Scientist: The target is dephospho-CoA kinase, the enzyme that completes coenzyme A synthesis. The site is a mostly helical surface with adjoining loops, and the binder is an 80-residue minibinder.

Target sequence: MTGSSTARPTNSGPASGPDAPQTLLVGLTGGIASGKSAVSARMAERGALVIDADVLSRYALQPGGAALAEVVEAFGESVLQPDGALDRAALGAVVFGDPKDRERLNRIVHPRVRQQARALRERAEPGSIIVEDIPLLVETGQSDRFDVVVVVRAPQKERIRRIVEDRDSTEADARARIEAQATDAQRVAAADVVLDNSGTLEELHDQVDDLMDRLLRPDRGGLAG

Starting binder: SIEEIFDELPGLPSEKRALARYFYSELEEAKRKNMEDKLGDVQFDSDLRFSRILEEKGFSPEETDKLFKVLAKIYEYVSS

Predicted structure:
């Protein structure tokens, strides 16, 4: 397996040549109401490519996308809106209650999502930063997929306040939602970097900016102080 | 009741229980935002996300199907 001046035959065998800068894959997560979306938006502003597998699935299923053609072949044109776009609710209704149809859909979509993620990494300039925003990263044991795991943390009292104020929920409901997820200790144990959203948005942005400055350095030698 | 549906969760690995509770929370959020016409989109997006995660974790099709049976009950509960 080689990645020479000819057409690429397979995954390259010293493809990770020792001196070439590599695309950095960052996993971003945090508990409900921790401020994770503000972090991902700021990382994108600072030049990170923020990628979500759900977004890749939607691209694959857009009109003209390769997966959409296979979906229509498998499930018929009844899963399309009049304008030719996928009717996600109609397709979901067909596949959600039938395991064979779920498996058929998955075989069409999942390999393409993986291919698209790989293609983005391969086409990114050397030293690029790719961020995957994964709400249940810790709970589903995905930490090992990433070069760097970034966790956004906020005090539980502040998270409860945000859930109650932004979602018209009770404090008891907010606490139950928080308790259904991993604890902050569990997330921190999985983290390479912890961002603290206990203060102002500007203070959070400053932490993101500091992180991005370190991640964009050519040596990428240390992530924490 | 939703509690009866969640009572089926002790027969599931902890990862699947977390996914089921997350799914319920996403559906309820859409409903609270007066976006009931988007519940089917939430279901579809969750179906793809969860199936991919469970495949990557190496869960069998049978274990995956057990989760999806519970998710279908959650969807019916929220959308009724």
């Amino acid at each position: 397996m080689t990645g020479s001046s000819t057409a690429r035959p397979t995954n390259s065998g010293p493809a990770s040549g020792p001196d070439a800068p590599q695309t950095l894959l960052v996993g971003l997560t945090g508990g409900i109401a921790s401020g994770k979306s503000a972090v991902s938006a700021r990382m994108a502003e600072r030049g990170a490519l923020v990628i979500d597998a759900d977004v890749l699935s939607r691209y694959a299923l857009q009109p003209g996308g390769a997966a959409l053609a296979e979906v229509v072949e498998a499930f018929g044109e009844s899963v399309l809106q009049p304008d030719g776009a996928l009717d996600r609710a109609a397709l979901g209704a067909v596949v959600f209650g039938d395991p064979k149809d779920r498996e058929r859909l998955n075989r069409i979509v999942h390999p393409r999502v993986r291919q698209q993620a790989r293609a983005l990494r391969e086409r990114a300039e050397p030293g690029s930063i790719i961020v995957e925003d994964i709400p249940l990263l810790v709970e589903t044991g995905q930490s090992d997929r990433f070069d760097v795991v970034v966790v956004v943390r906020a005090p539980q009292k502040e998270r409860i306040r945000r859930i109650v104020e932004d979602r018209d929920s009770t404090e008891a409901d907010a606490r139950a939602r928080i308790e259904a997820q991993a604890t902050d200790a569990q997330r921190v144990a999985a983290a390479d970097v912890v961002l603290d959203n206990s203060g102002t948005l500007e203070e959070l942005h400053d932490q993101v900016d500091d992180l991005m400055d370190r991640l964009l350095r050519p040596d990428r030698g240390g992530l924490a102080g | 009741s939703i509690e009866e549906i969640f009572d089926e969760l002790p027969g599931l690995p902890s990862e699947k229980r977390a996914l089921a509770r997350y799914f319920y929370s996403e559906l309820e959020e859409a409903k609270r935002k007066n976006m009931e016409d988007k519940l089917g989109d939430v279901q579809f997006d969750s179906d793809l996300r969860f199936s991919r995660i469970l495949e990557e974790k190496g869960f069998s099709p049978e274990e995956t199907d057990k989760l999806f049976k519970v998710l279908a009950k959650i969807y019916e509960y929220v959308s009724s």

How do they fit together?

Colleague: Every structure and binding effect here is computed, not measured. The binder's helix 3 carries much of the interface, with Phe44 among the target's Leu61, Leu86, Leu91 and Leu105, and charged neighbours forming salt bridges. Helix 2 meets the target's Pro135 and Leu136, while helix 4 covers its Phe96.

Scientist: What does M35K do, in a binder loop?

Colleague: The modelled interface improves, and this becomes the working design. Neither methionine nor lysine keeps a lasting contact with the target, so the contacts don't explain the gain.

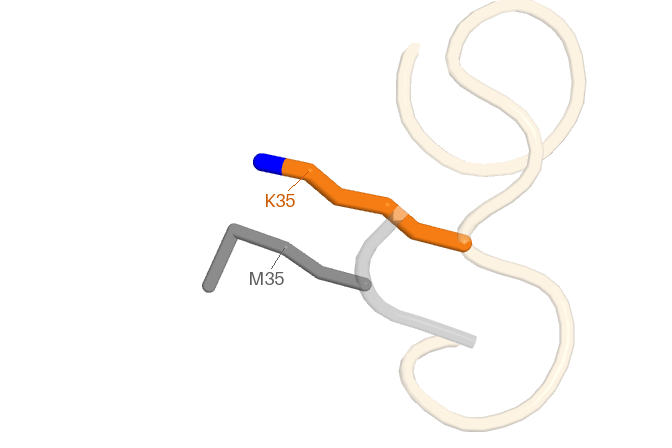
M35K, with no target residue near enough to draw; close-ups show the old side chain in gray, the new in orange and target residues in blue. The close-ups each come from a single predicted structure, whose polar contacts are dashed; the description keeps to bonds found in a majority of the models.

Scientist: And A18G, in helix 2?

Colleague: That is a large predicted loss. The binder's Ala18 rests against the target's Glu139, whereas glycine only grazes its Ala180. Removing the methyl group may cost both packing and helix stability.

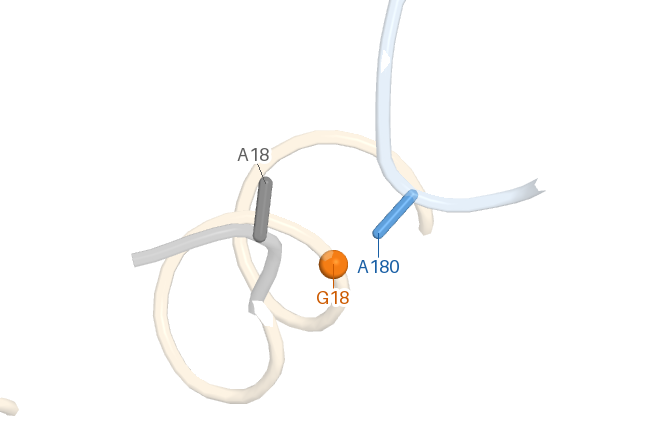
A18G beside target Ala180, with the old binder laid onto the new pose.

Scientist: What about A18N at the same position?

Colleague: Predicted binding is much weaker. Asparagine also gives up the target's Glu139 for a faint contact with Ala180, and the binder shifts. Like glycine, it is a poorer helix former than alanine, which may be the shared problem.

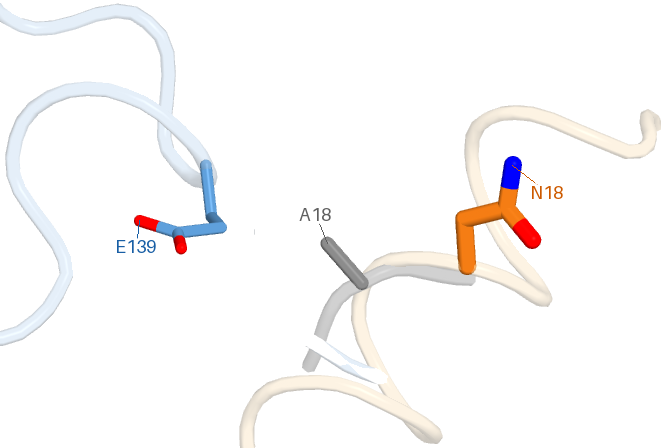
A18N with target Glu139.

Scientist: How does R49H fare, in helix 3?

Colleague: The modelled interface deteriorates sharply. The binder's Arg49 forms a salt bridge with the target's Asp54, and with histidine the binder cannot be placed reliably. A shorter, mostly neutral side chain probably cannot replace that charge pair.

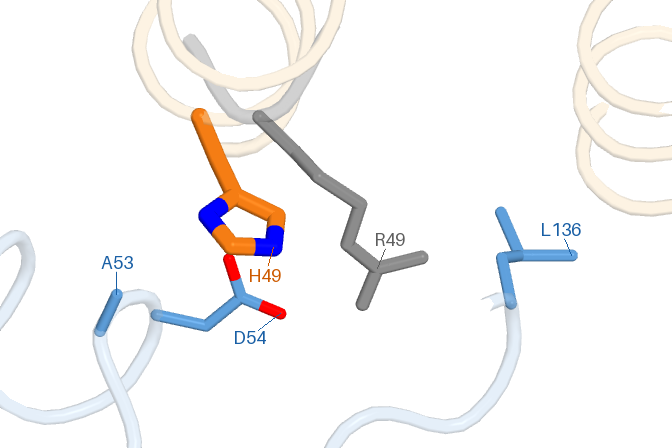
R49H laid onto the earlier design's pose, with target Ala53, Asp54 and Leu136.

Scientist: And R52F, a turn further along?

Colleague: Predicted binding is about the same, so the working design keeps arginine. The binder's Arg52 lies against the target's Ala53 and His110 and pairs with Asp54. Phenylalanine loses the salt bridge but adds the target's Val113 and Arg114 to that packing as the pose shifts, which may compensate.

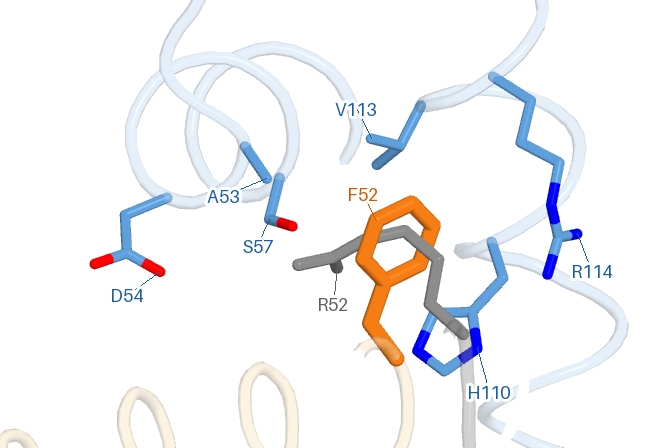
R52F among target Ala53, Asp54, His110, Val113 and Arg114.

Scientist: What happens with A18F?

Colleague: The predicted effect is neutral, and alanine stays. Phenylalanine keeps the contact with the target's Glu139 and also reaches Gln181 and Ala182. There seems to be room for a ring, but no reward for it.

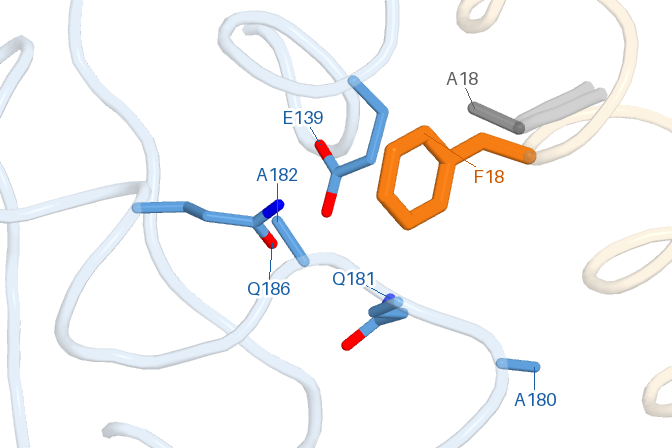
A18F with target Glu139, Gln181 and Ala182.

Scientist: What about L71D, in helix 4?

Colleague: The predicted effect is strongly negative. The binder's Leu71 sits against the target's Phe96, and the aspartate variant has no dependable bound arrangement. A short, charged side chain is probably a poor partner for this nonpolar ring.

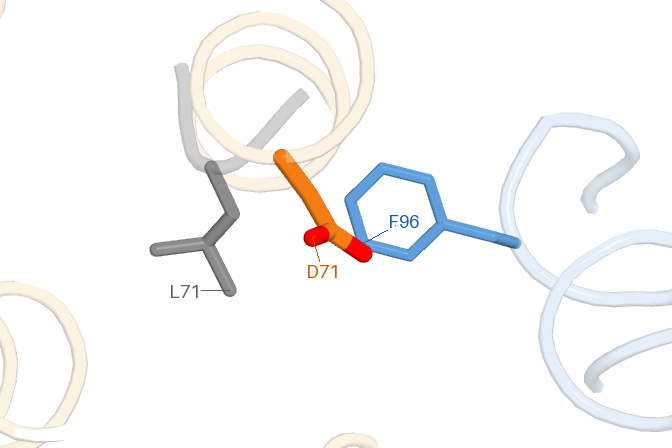
L71D laid onto the earlier design's pose, beside target Phe96.

Scientist: And next door, A72G?

Colleague: Predicted binding hardly changes, and the substitution is not kept. The binder's Ala72 also touches the target's Phe96, which glycine only brushes. That small contact appears dispensable.

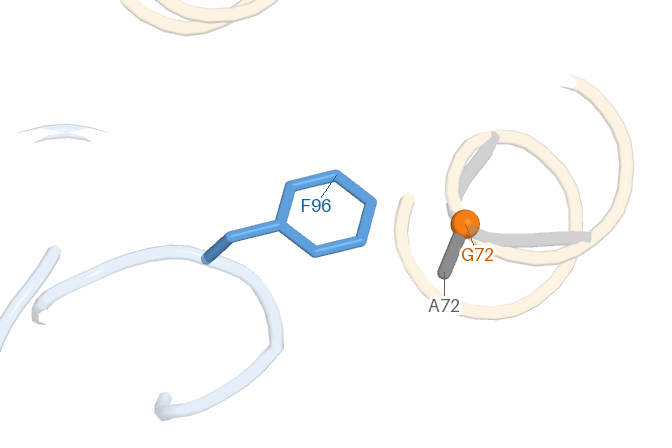
A72G beside target Phe96, with the old binder laid onto the new pose.

Scientist: What does R49S do?

Colleague: It brings a large predicted loss, with no trustworthy placement of the binder. Serine has neither the reach nor the charge of arginine, which again suggests that the salt bridge to the target's Asp54 matters.

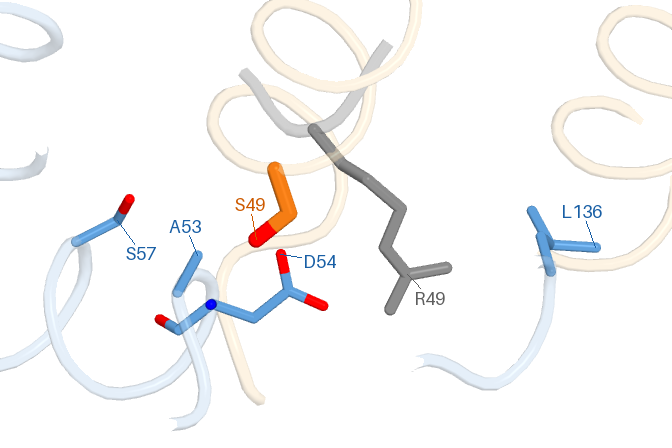
R49S laid onto the earlier design's pose, with target Ala53, Asp54, Ser57 and Leu136.

Scientist: How about S51Q, in helix 3?

Colleague: The modelled interface is no better or worse, so serine remains. The binder's Ser51 hydrogen-bonds to the target's Asn106 and His110, while glutamine simply leans on Asn106. Either those bonds contribute little or the new packing offsets their loss.

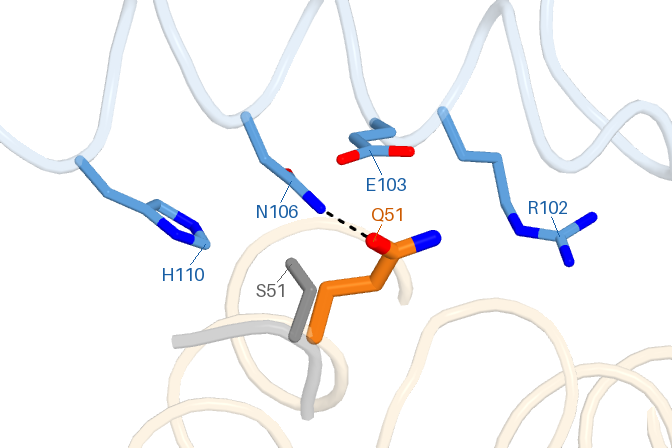
S51Q with target Arg102, Glu103, Asn106 and His110.

Scientist: And D47T, in the same helix?

Colleague: That is a predicted gain, and it joins M35K in the working design. The binder's Asp47 forms a salt bridge with the target's Arg102; threonine stays against Arg102 without the charge pairing. Elsewhere, the binder's Phe23 and Phe68 gain contact with the target's Phe96, and binder Asp65 with target Pro99. A neutral, partly nonpolar side chain may let the binder settle better around that aromatic patch.

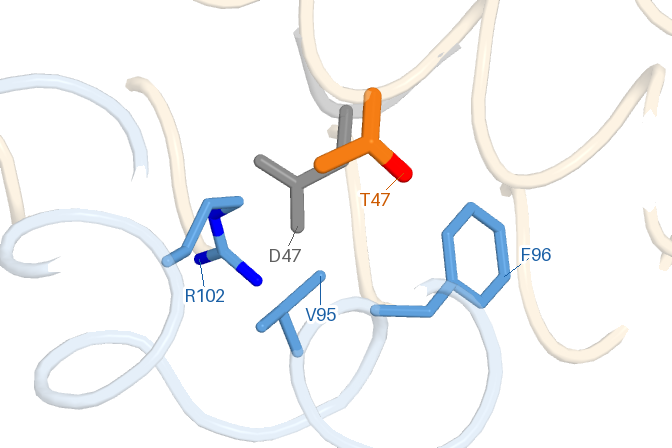
D47T with target Val95, Phe96 and Arg102.

Scientist: What comes of R32Y, in helix 2?

Colleague: Predicted binding is weaker. In the working design, Arg32 has no persistent target partner. Tyrosine lies against the target's Asp166 and Arg167 and hydrogen-bonds to the Asp166 backbone. However, the binder's Ala18, Phe23 and Ile53 lose the target's Glu139, Phe96 and Thr140, respectively, so the new contacts may come at the expense of more useful ones.

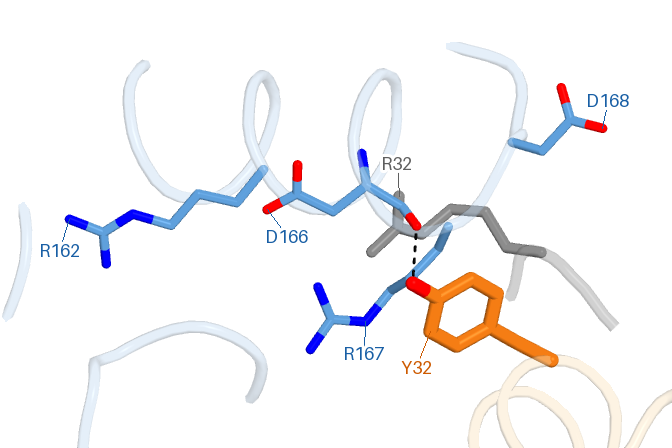
R32Y with target Arg162, Asp166, Arg167 and Asp168.

Scientist: What does A72G do with Thr47 in place?

Colleague: The predicted effect is again neutral, and alanine is retained. Contact with the target's Phe96 becomes marginal, and the binder's Tyr22 and Lys57 lose the target's Pro135 and Thr140, respectively, at no evident cost.

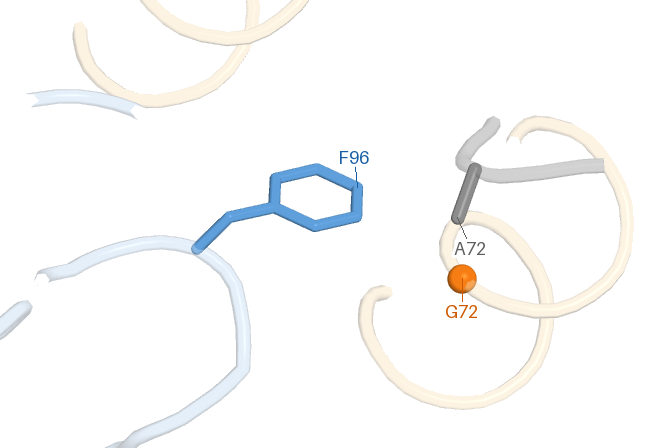
A72G with target Phe96.

Scientist: And Y75T, further along helix 4?

Colleague: The modelled interface deteriorates. The binder's Tyr75 only skims the target's Phe96, and threonine makes no lasting contact. Although some contacts form elsewhere, the binder's Ala18, Tyr22 and Phe23 lose the target's Glu139, Pro135 and Phe96, respectively. Tyrosine may therefore help indirectly, by supporting the position of helix 2.

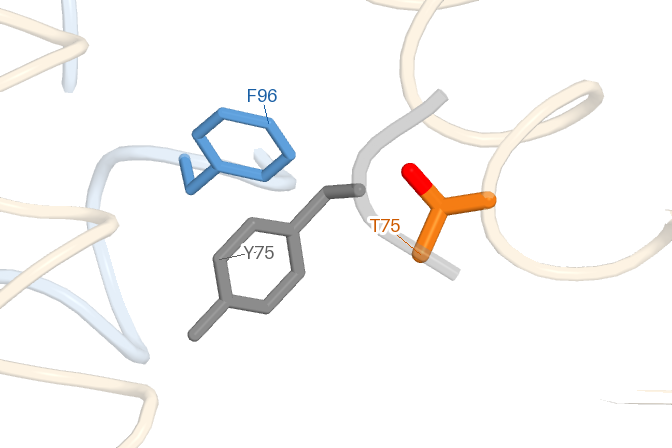
Y75T with target Phe96.

Scientist: How does Y22F fare, in helix 2?

Colleague: The predicted loss is large. The binder's Tyr22 nestles against the target's Ile32, Pro135 and Leu136, and phenylalanine no longer reaches Ile32. The binder's Ala18 and Phe23 also lose their contacts, while new ones form near the target's Arg88 and Ala89. The hydroxyl may help seat helix 2, though no hydrogen bond to the target accounts for it.

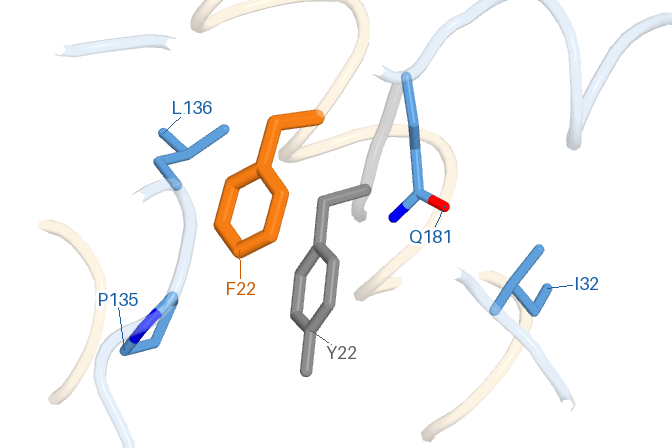
Y22F with target Ile32, Pro135, Leu136 and Gln181.

Scientist: What about R49H on the present working design?

Colleague: The predicted effect is negative, though less severe than before. Histidine touches and hydrogen-bonds to the target's Asp54, but the salt bridges to it from the binder's Arg49 and Arg52 are both gone. A hydrogen bond seems an incomplete replacement.

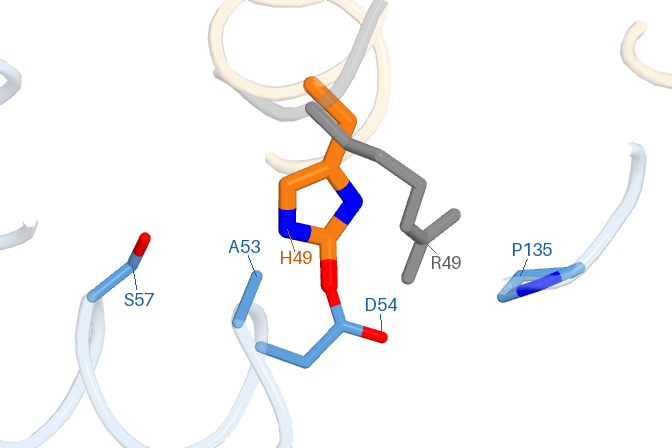
R49H with target Ala53, Asp54, Ser57 and Pro135.

Scientist: Which design is best overall?

Colleague: The M35K/D47T variant, with a confidently modelled interface and much stronger predicted binding than the start.

Its sequence: SIEEIFDELPGLPSEKRALARYFYSELEEAKRKNKEDKLGDVQFDSTLRFSRILEEKGFSPEETDKLFKVLAKIYEYVSS

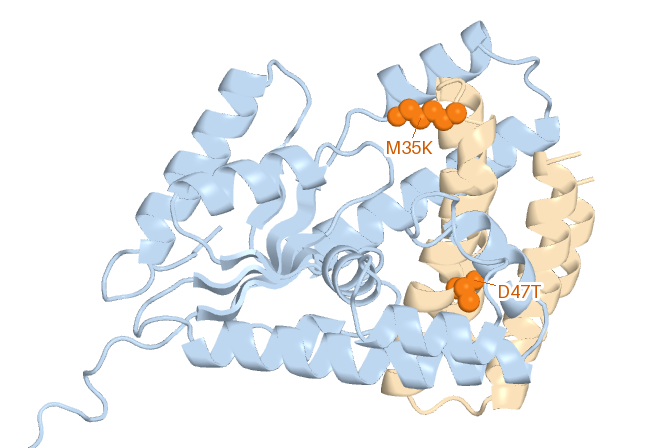
The whole final complex, with the target pale blue, the binder pale orange and the M35K/D47T side chains as orange spheres.

Scientist: So what does this target want from a binder?

Colleague: The predictions favor a long, positive arginine at binder position 49 for the target's Asp54, tyrosine at 22 for its Ile32, Pro135 and Leu136, and nonpolar leucine at 71 for its Phe96. They also favor threonine over aspartate at 47, lysine over methionine at 35, and keeping tyrosine at 75. Position 18 suits alanine or phenylalanine against the target's Glu139, while 51, 52 and 72 tolerate the substitutions tried. The binder's Phe44 in the leucine-rich pocket and Asp45, paired with the target's Arg58 and Arg88, look central, though no variant tests them.

The predictions disfavor glycine or asparagine at 18, losing the hydroxyl at 22, histidine or serine at 49, and aspartate at 71. They also disfavor tyrosine at 32, where new contacts arrive as established packing is lost.